# Fitting a minibinder to a loop on an Arcobacter flavodoxin-like protein

A phenylalanine stood out at this site, set in a long loop with a leucine and a valine close by. The loop belonged to a flavodoxin-like fold domain-containing protein from an unclassified Arcobacter, and the binder was a helical protein of 63 residues.

Target sequence: MSKNILVIQAHDDMKTSRVNKRFSKEIENLDNVEIRDIKALYPDYKIDVQAEQEAIKKADKIVFQFPMFWFNAPSILKEWMDKVYTLGFAFDVTKDGYQKRELDGKEFMLTVSMGGHEAAYSGDYKSVDECLTPYIYTSKFCGMKVLEPFYTYRAMQNLSDEKLEEIAAEFKKAILR

Starting binder: GFEYIKGMTFREANSLAVLVAARLAYLQDEYRAQGNKNKAIKAEIEMLEEQLEALRQRIAEFQ

A model of the two together, with the target as the first chain:
Amino acid sequence: MSKNILVIQAHDDMKTSRVNKRFSKEIENLDNVEIRDIKALYPDYKIDVQAEQEAIKKADKIVFQFPMFWFNAPSILKEWMDKVYTLGFAFDVTKDGYQKRELDGKEFMLTVSMGGHEAAYSGDYKSVDECLTPYIYTSKFCGMKVLEPFYTYRAMQNLSDEKLEEIAAEFKKAILR
Amino acid sequence: GFEYIKGMTFREANSLAVLVAARLAYLQDEYRAQGNKNKAIKAEIEMLEEQLEALRQRIAEFQ
Repeated sequence: MSKNILVIQAHDDMKTSRVNKRFSKEIENLDNVEIRDIKALYPDYKIDVQAEQEAIKKADKIVFQFPMFWFNAPSILKEWMDKVYTLGFAFDVTKDGYQKRELDGKEFMLTVSMGGHEAAYSGDYKSVDECLTPYIYTSKFCGMKVLEPFYTYRAMQNLSDEKLEEIAAEFKKAILR
Repeated sequence: GFEYIKGMTFREANSLAVLVAARLAYLQDEYRAQGNKNKAIKAEIEMLEEQLEALRQRIAEFQ
């Protein structure tokens, strides 16, 4: 049985992201993948928490897909997490100690595109992993198994169609692992 | 006790609940490791339990 994969897609304007549009096209017709473009669903930032939580309940693996801006995710993803990862759903503690909730045991994966070259995230600069610690820590706090991320550097450059196809195939393999 | 919780937004209450839950879980483990006898730890556990319950009730008002 294949895993049910929920892709939470957070991008302020998917129409302008050639890489992220190509990634969506690569996976949109897979029977075991549900894509939720949360900026398109909630342009007014009014999250339907019950709908998002029901989507999470069906999933075995949750993937956050977003471009990195200012060393972080777009603001809609933070809003989504603040509202959806609630006490009693995402985490809980009772007199009996930590309690497993709906995220516990699910897999979690970051898929993040960056405009800069890989060198911009090494040496004297923080790595992408270091920048995105809040997402890793939150996922572990909620009991999730954090998988190797998929990072795409130089995402704003004019990639050839051939290179874009190669990266999209790698993206698909990564989310299906 | 925890009257300031009654005025919190959902985000404020849920964010505080994360921190209270983390501290409470830590102290529950520590209390148990010390044989369930440390009065100072027990008192803090009881206070945090009341705080978390107030937060749970406040959060429920938004659902």

All structures and shifts in binding described here were computed, and none was checked by experiment.

Initially, binder helix 2 lay along the target's Leu87, Phe91 and Val93 and reached Phe141 on a target helix. Binder helix 3 also covered Leu87, using Leu52, Arg56 and Ile59. Each variant was made from the best design so far, called the reference, and compared with it.

## 1. F10K and R11Y

With F10K and R11Y in helix 2, the variant scored below the reference. Binder Phe10 had packed against target Lys83 and Thr86, while Arg11 had formed salt bridges with target Glu79 and Asp82. The variant could not be placed reliably, so its contacts were unknown. Putting lysine beside a target lysine and removing the acids' positive partner were both plausible costs.

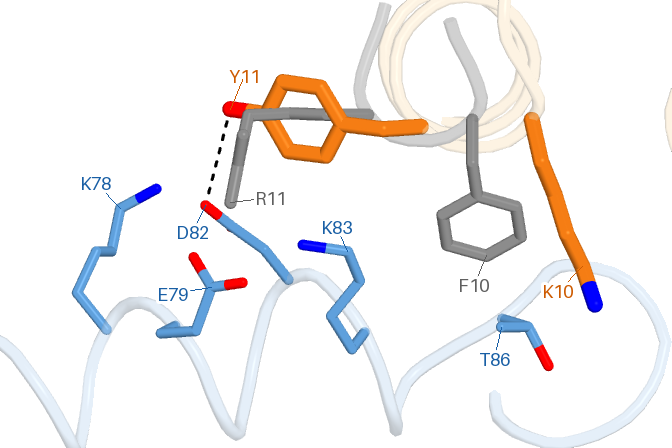
R11Y and F10K near target Glu79, Asp82, Lys83 and Thr86, with old side chains gray, new ones orange and target residues blue. Each close-up shows one of several predicted models, with close polar atoms joined by dashes; a bond that most other predictions lack is treated as absent in the text.

## 2. A25R and E49F

A25R in helix 2 and E49F in helix 3 were together predicted to improve binding. Binder Ala25 had only grazed target Val93, whereas arginine hydrogen-bonded to the backbone of Asp92 and Phe141 and lay against Tyr98 and Phe141. Binder Glu49 had brushed target Lys95, whereas phenylalanine covered Val93, Thr94 and Lys95.

Although binder Ala21 lost its packing on Val93, both larger side chains reached underused surface, and either could have driven the gain. This variant became the reference.

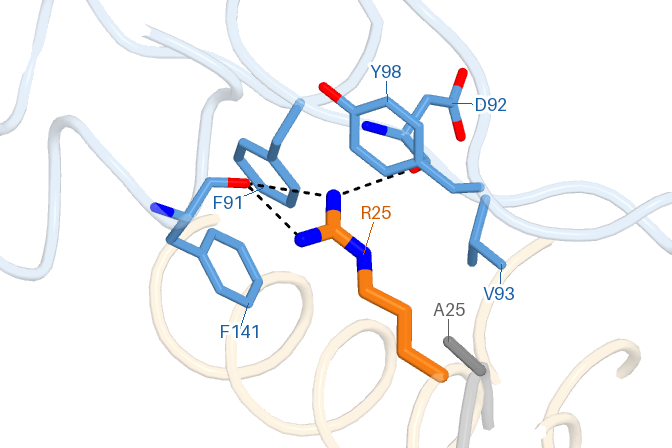
A25R with target Phe91, Asp92, Val93, Tyr98 and Phe141.

## 3. N14Q and R25A

The calculation strongly disfavored N14Q with R25A, both in helix 2. Binder Asn14 had hydrogen-bonded to the backbone of target Tyr85 and Leu87. The longer glutamine kept the Leu87 bond and packed on Thr86 and Phe91, but missed Tyr85. Alanine at 25 gave up the arginine's hydrogen bonds and aromatic packing. Binder Phe10 also lost target Thr86, and Ala17 lost Leu87. Weaker backbone anchoring in both places was a likely cause.

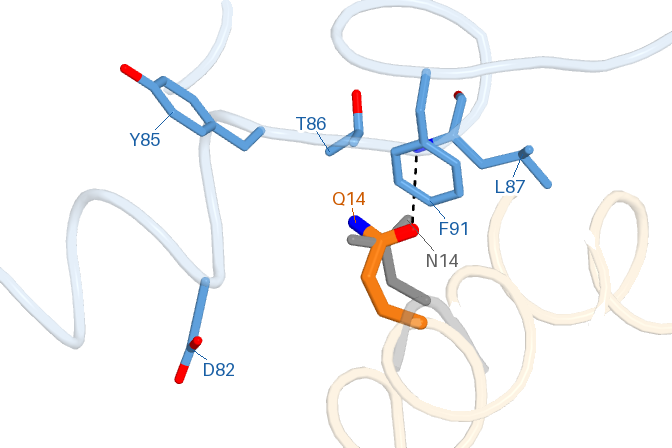
N14Q beside target Tyr85, Thr86, Leu87 and Phe91.

## 4. R11H and V18I

R11H and V18I, again in helix 2, left the binder less likely to bind, by the model. Histidine packed on target Asp82 and Lys83 but lacked the arginine's salt bridges to Glu79 and Asp82, as expected of a shorter, mostly neutral side chain. Isoleucine met target Phe91 and Phe141 just as valine had. The lost charge pairing seemed the likelier culprit, though crowding at 18 could not be excluded.

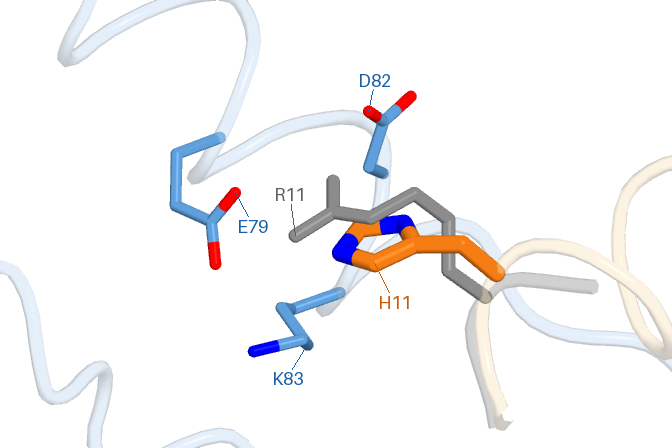
R11H facing target Glu79, Asp82 and Lys83.

## 5. A21V

The single change A21V in helix 2 was predicted to stabilize the complex. Binder Ala21 had packed only on target Phe91, while valine also reached Asp92, Val93 and Phe141. Its extra methyl groups apparently filled a nonpolar gap between the target's loop and helix. Valine was carried into the new reference.

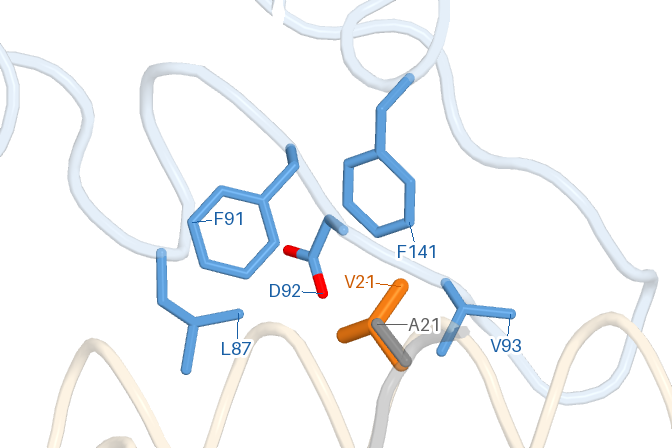
A21V among target Leu87, Phe91, Asp92, Val93 and Phe141.

## 6. D29A and K39P

D29A in helix 2 and K39P in helix 3 scored about level with the reference. Neither position touched the target consistently, before or after. Proline can disrupt a helix, but its place near the start of helix 3 may have made it tolerable. Neither change was kept.

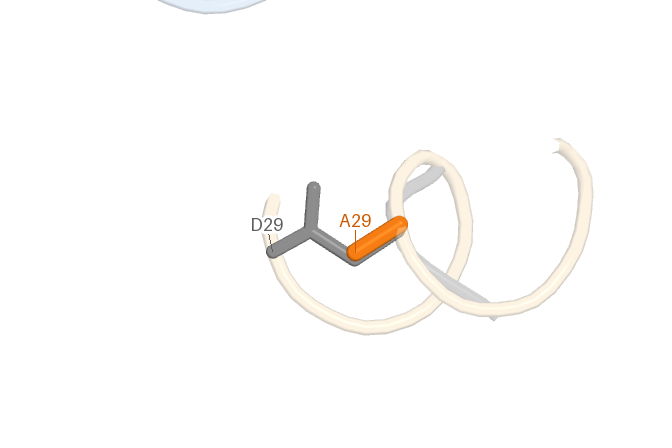
D29A, with no target residue near enough to draw.

## 7. D29A and A54K

Pairing D29A with A54K in helix 3 left predicted binding essentially unchanged. The variant was more positively charged, but old and new side chains alike lacked a steady target partner. The reference stood.

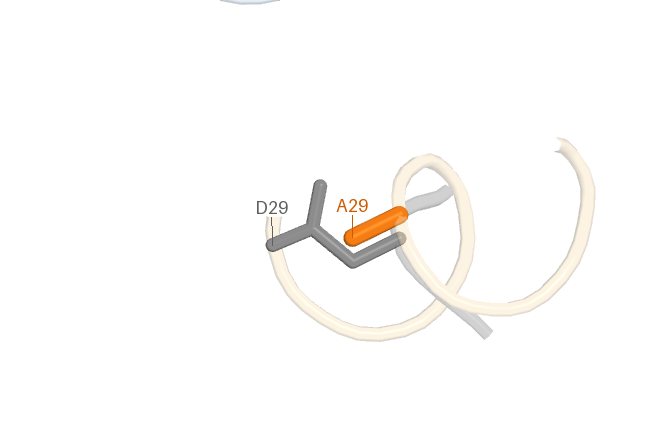
D29A, shown without target residues because none lay close.

## 8. A60E

The calculation was indifferent to A60E, near the end of helix 3. Neither alanine nor glutamate engaged the target, so the added charge had nothing there to pair with, and it was not adopted.

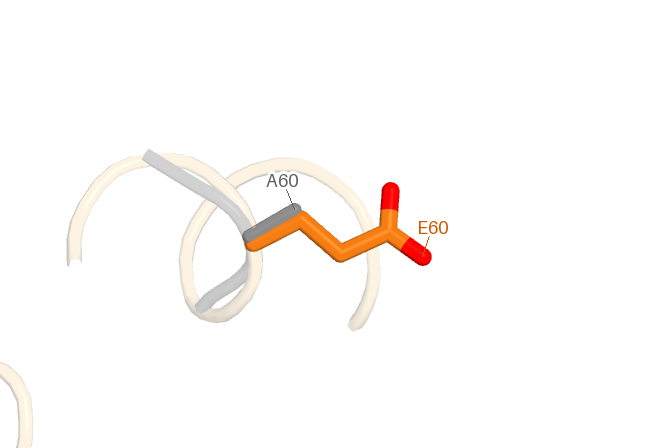
A60E, too far from the target for any of its residues to appear.

## 9. L19K and A60E

Combining L19K in helix 2 with A60E gave a variant that scored above the reference. Neither position made lasting contact with the target in either form, so the contacts did not explain the gain. Since A60E alone had been neutral, the result pointed to Lys19, by itself or together with Glu60. Both passed into the new reference.

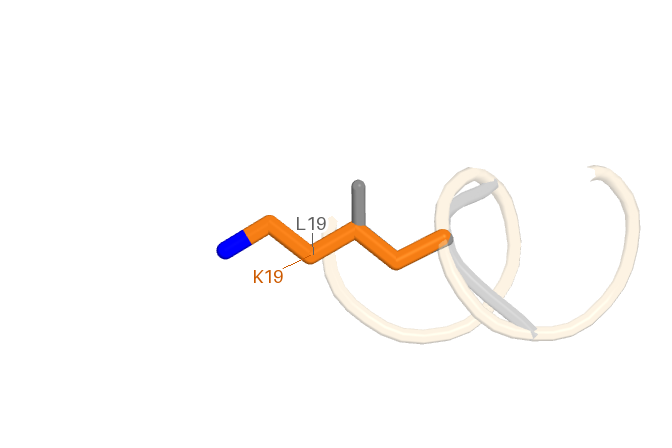
L19K, with no target residue in drawing range.

## 10. V21A and F49E

The reversions V21A and F49E were predicted to impair binding severely. Alanine at 21 kept target Phe91 and Val93 but lost Asp92 and Phe141, and glutamate at 49 retained only Lys95. Binder Leu52 picked up Val93, but Asn14 lost Phe91 and Arg25 lost its backbone hydrogen bonds. This suggested that the surrounding nonpolar packing helped hold the arginine in position.

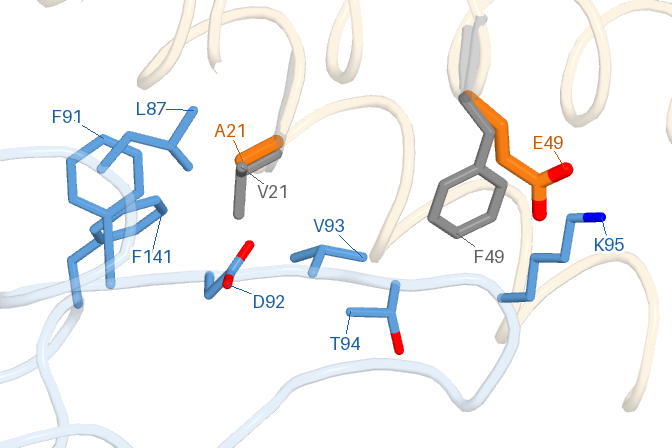
V21A and F49E with target Phe91, Asp92, Val93, Thr94, Lys95 and Phe141.

## 11. D29A and K39P

On the updated reference, D29A and K39P again made little difference to the calculation. Both positions still lacked stable target contacts, and the changes were left behind.

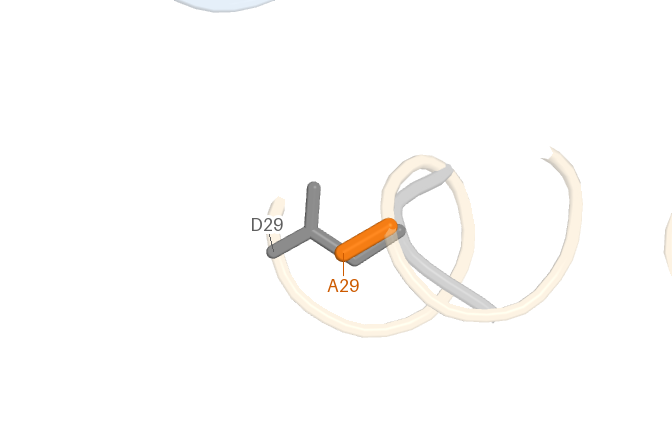
D29A, with no neighboring target residue to display.

## 12. N14A and R32H

N14A with R32H, both in helix 2, was predicted to destabilize the complex. Alanine could not supply Asn14's hydrogen bonds to target Tyr85 and Leu87, and it also lost the packing on Thr86 and Phe91. Binder Phe10, Ala17 and Val21 slipped from target Thr86, Phe91 and Asp92, respectively. Position 32 had no steady contact either way, making the missing amide the more probable cause.

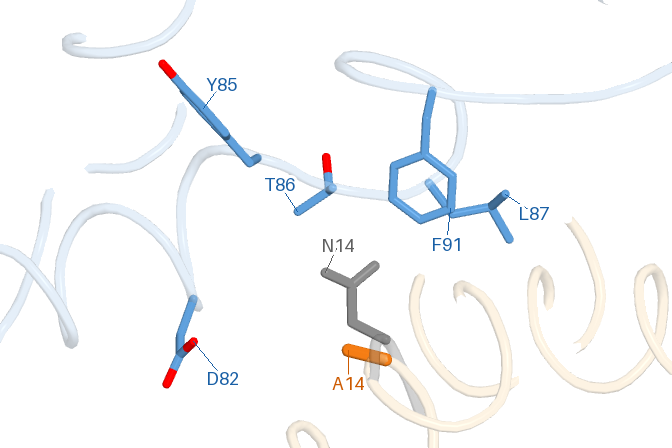
N14A opposite target Tyr85, Thr86, Leu87 and Phe91.

## 13. Q63F

Q63F, at the binder's C-terminus, was neither favored nor disfavored by the calculation. Glutamine had held no regular contact, while phenylalanine packed on target Val49 and Thr86. A contact from a potentially mobile chain end may have been worth little, and the reference was retained.

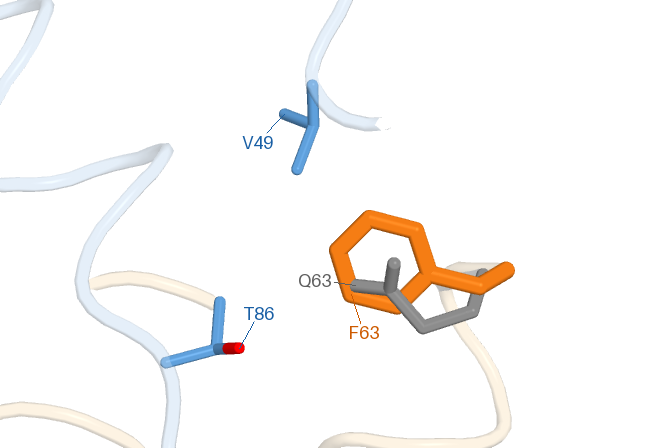
Q63F against target Val49 and Thr86.

## 14. A17H and F49H

With A17H in helix 2 and F49H in helix 3, the variant scored far below the reference. Binder Ala17 had sat against target Leu87 and Phe91, and Phe49 against Val93, Thr94 and Lys95. No trustworthy arrangement of the complex emerged. Histidine may have been too bulky at 17, too polar at 49, or both.

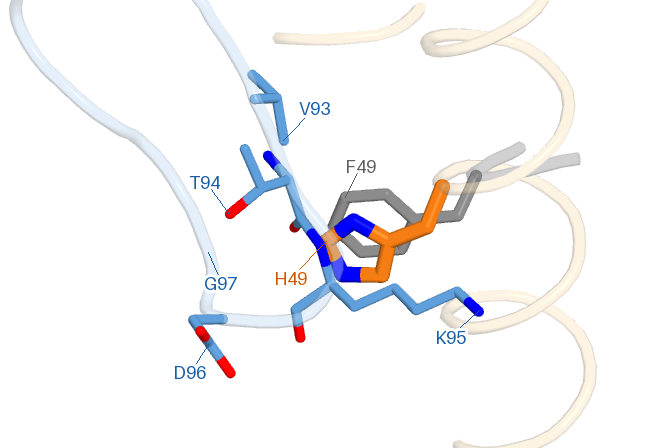
F49H beside target Val93, Thr94, Lys95, Asp96 and Gly97.

## 15. N14Y and R56F

N14Y in helix 2 and R56F in helix 3 made the design much less likely to bind, by the model. Binder Asn14 had anchored the target loop's backbone. Arg56 had packed on target Leu87 and formed a salt bridge with Asp92, despite the nearby positive charge of Arg101. The variant's placement was too uncertain to yield contacts. Tyrosine probably fitted poorly where the small amide had been, and phenylalanine could not replace the salt bridge.

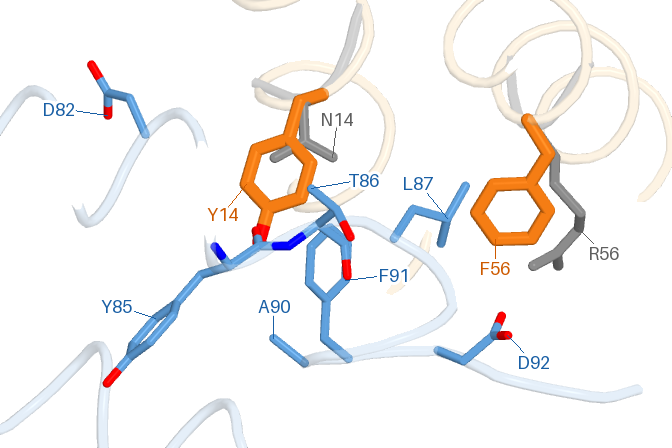
N14Y and R56F, with the variant laid onto the earlier design's pose, near target Tyr85, Thr86, Leu87, Phe91 and Asp92.

## 16. A17S and V18A

A17S and V18A in helix 2 had no appreciable effect on predicted binding. Serine kept Ala17's packing on target Leu87 but not on Phe91, which binder Asn14 also lost. Alanine at 18 still met target Phe91 and Phe141, as valine had. Small side chains appeared sufficient here, but neither change was kept.

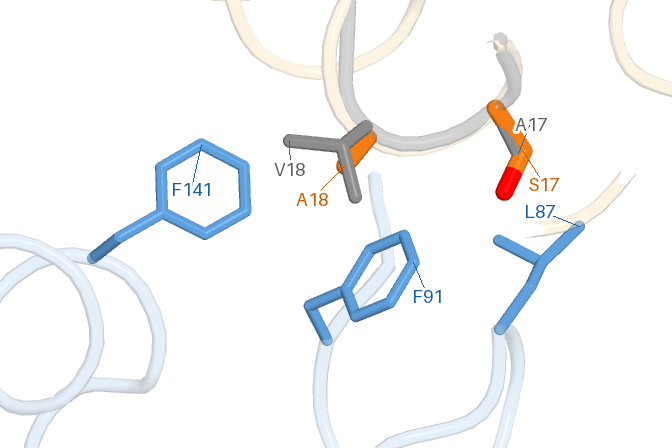
V18A and A17S with target Leu87, Phe91 and Phe141.

## The resulting design and the target's preferences

The best design was variant 9, carrying L19K, A21V, A25R, E49F and A60E. It scored far above the start, with a confidently predicted interface.

Final binder: GFEYIKGMTFREANSLAVKVVARLRYLQDEYRAQGNKNKAIKAEIEMLFEQLEALRQRIEEFQ

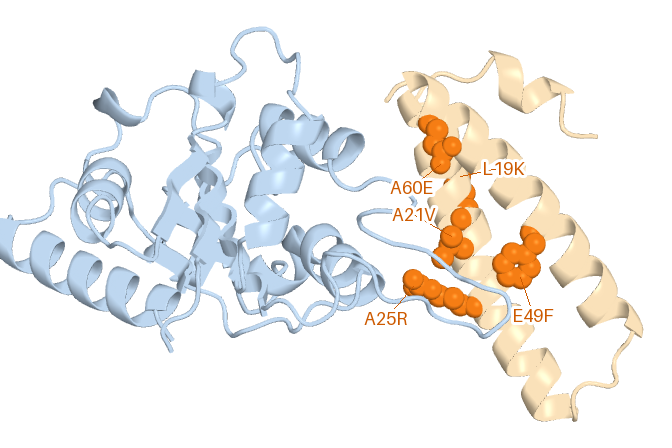
The whole final complex, with the target pale blue, the binder pale orange and side chains differing from the start as orange spheres.

The predictions favored a nonpolar center over target Leu87, Phe91, Val93 and Phe141, with small binder residues at 17 and 18, valine at 21 and phenylalanine at 49. Around it, they favored Asn14 and Arg25 for hydrogen bonds to the target backbone, and Arg11 and Arg56 for pairing with target acids. Binder Phe10, Leu52 and Ile59 completed the packing, and Lys19 with Glu60 was favored for reasons the interface did not reveal.

Most changes came in pairs, so these individual roles were largely inferred. The calculations argued against replacing Asn14, removing the interface arginines, introducing a bulky residue at 17, or giving up nonpolar packing at 21 and 49.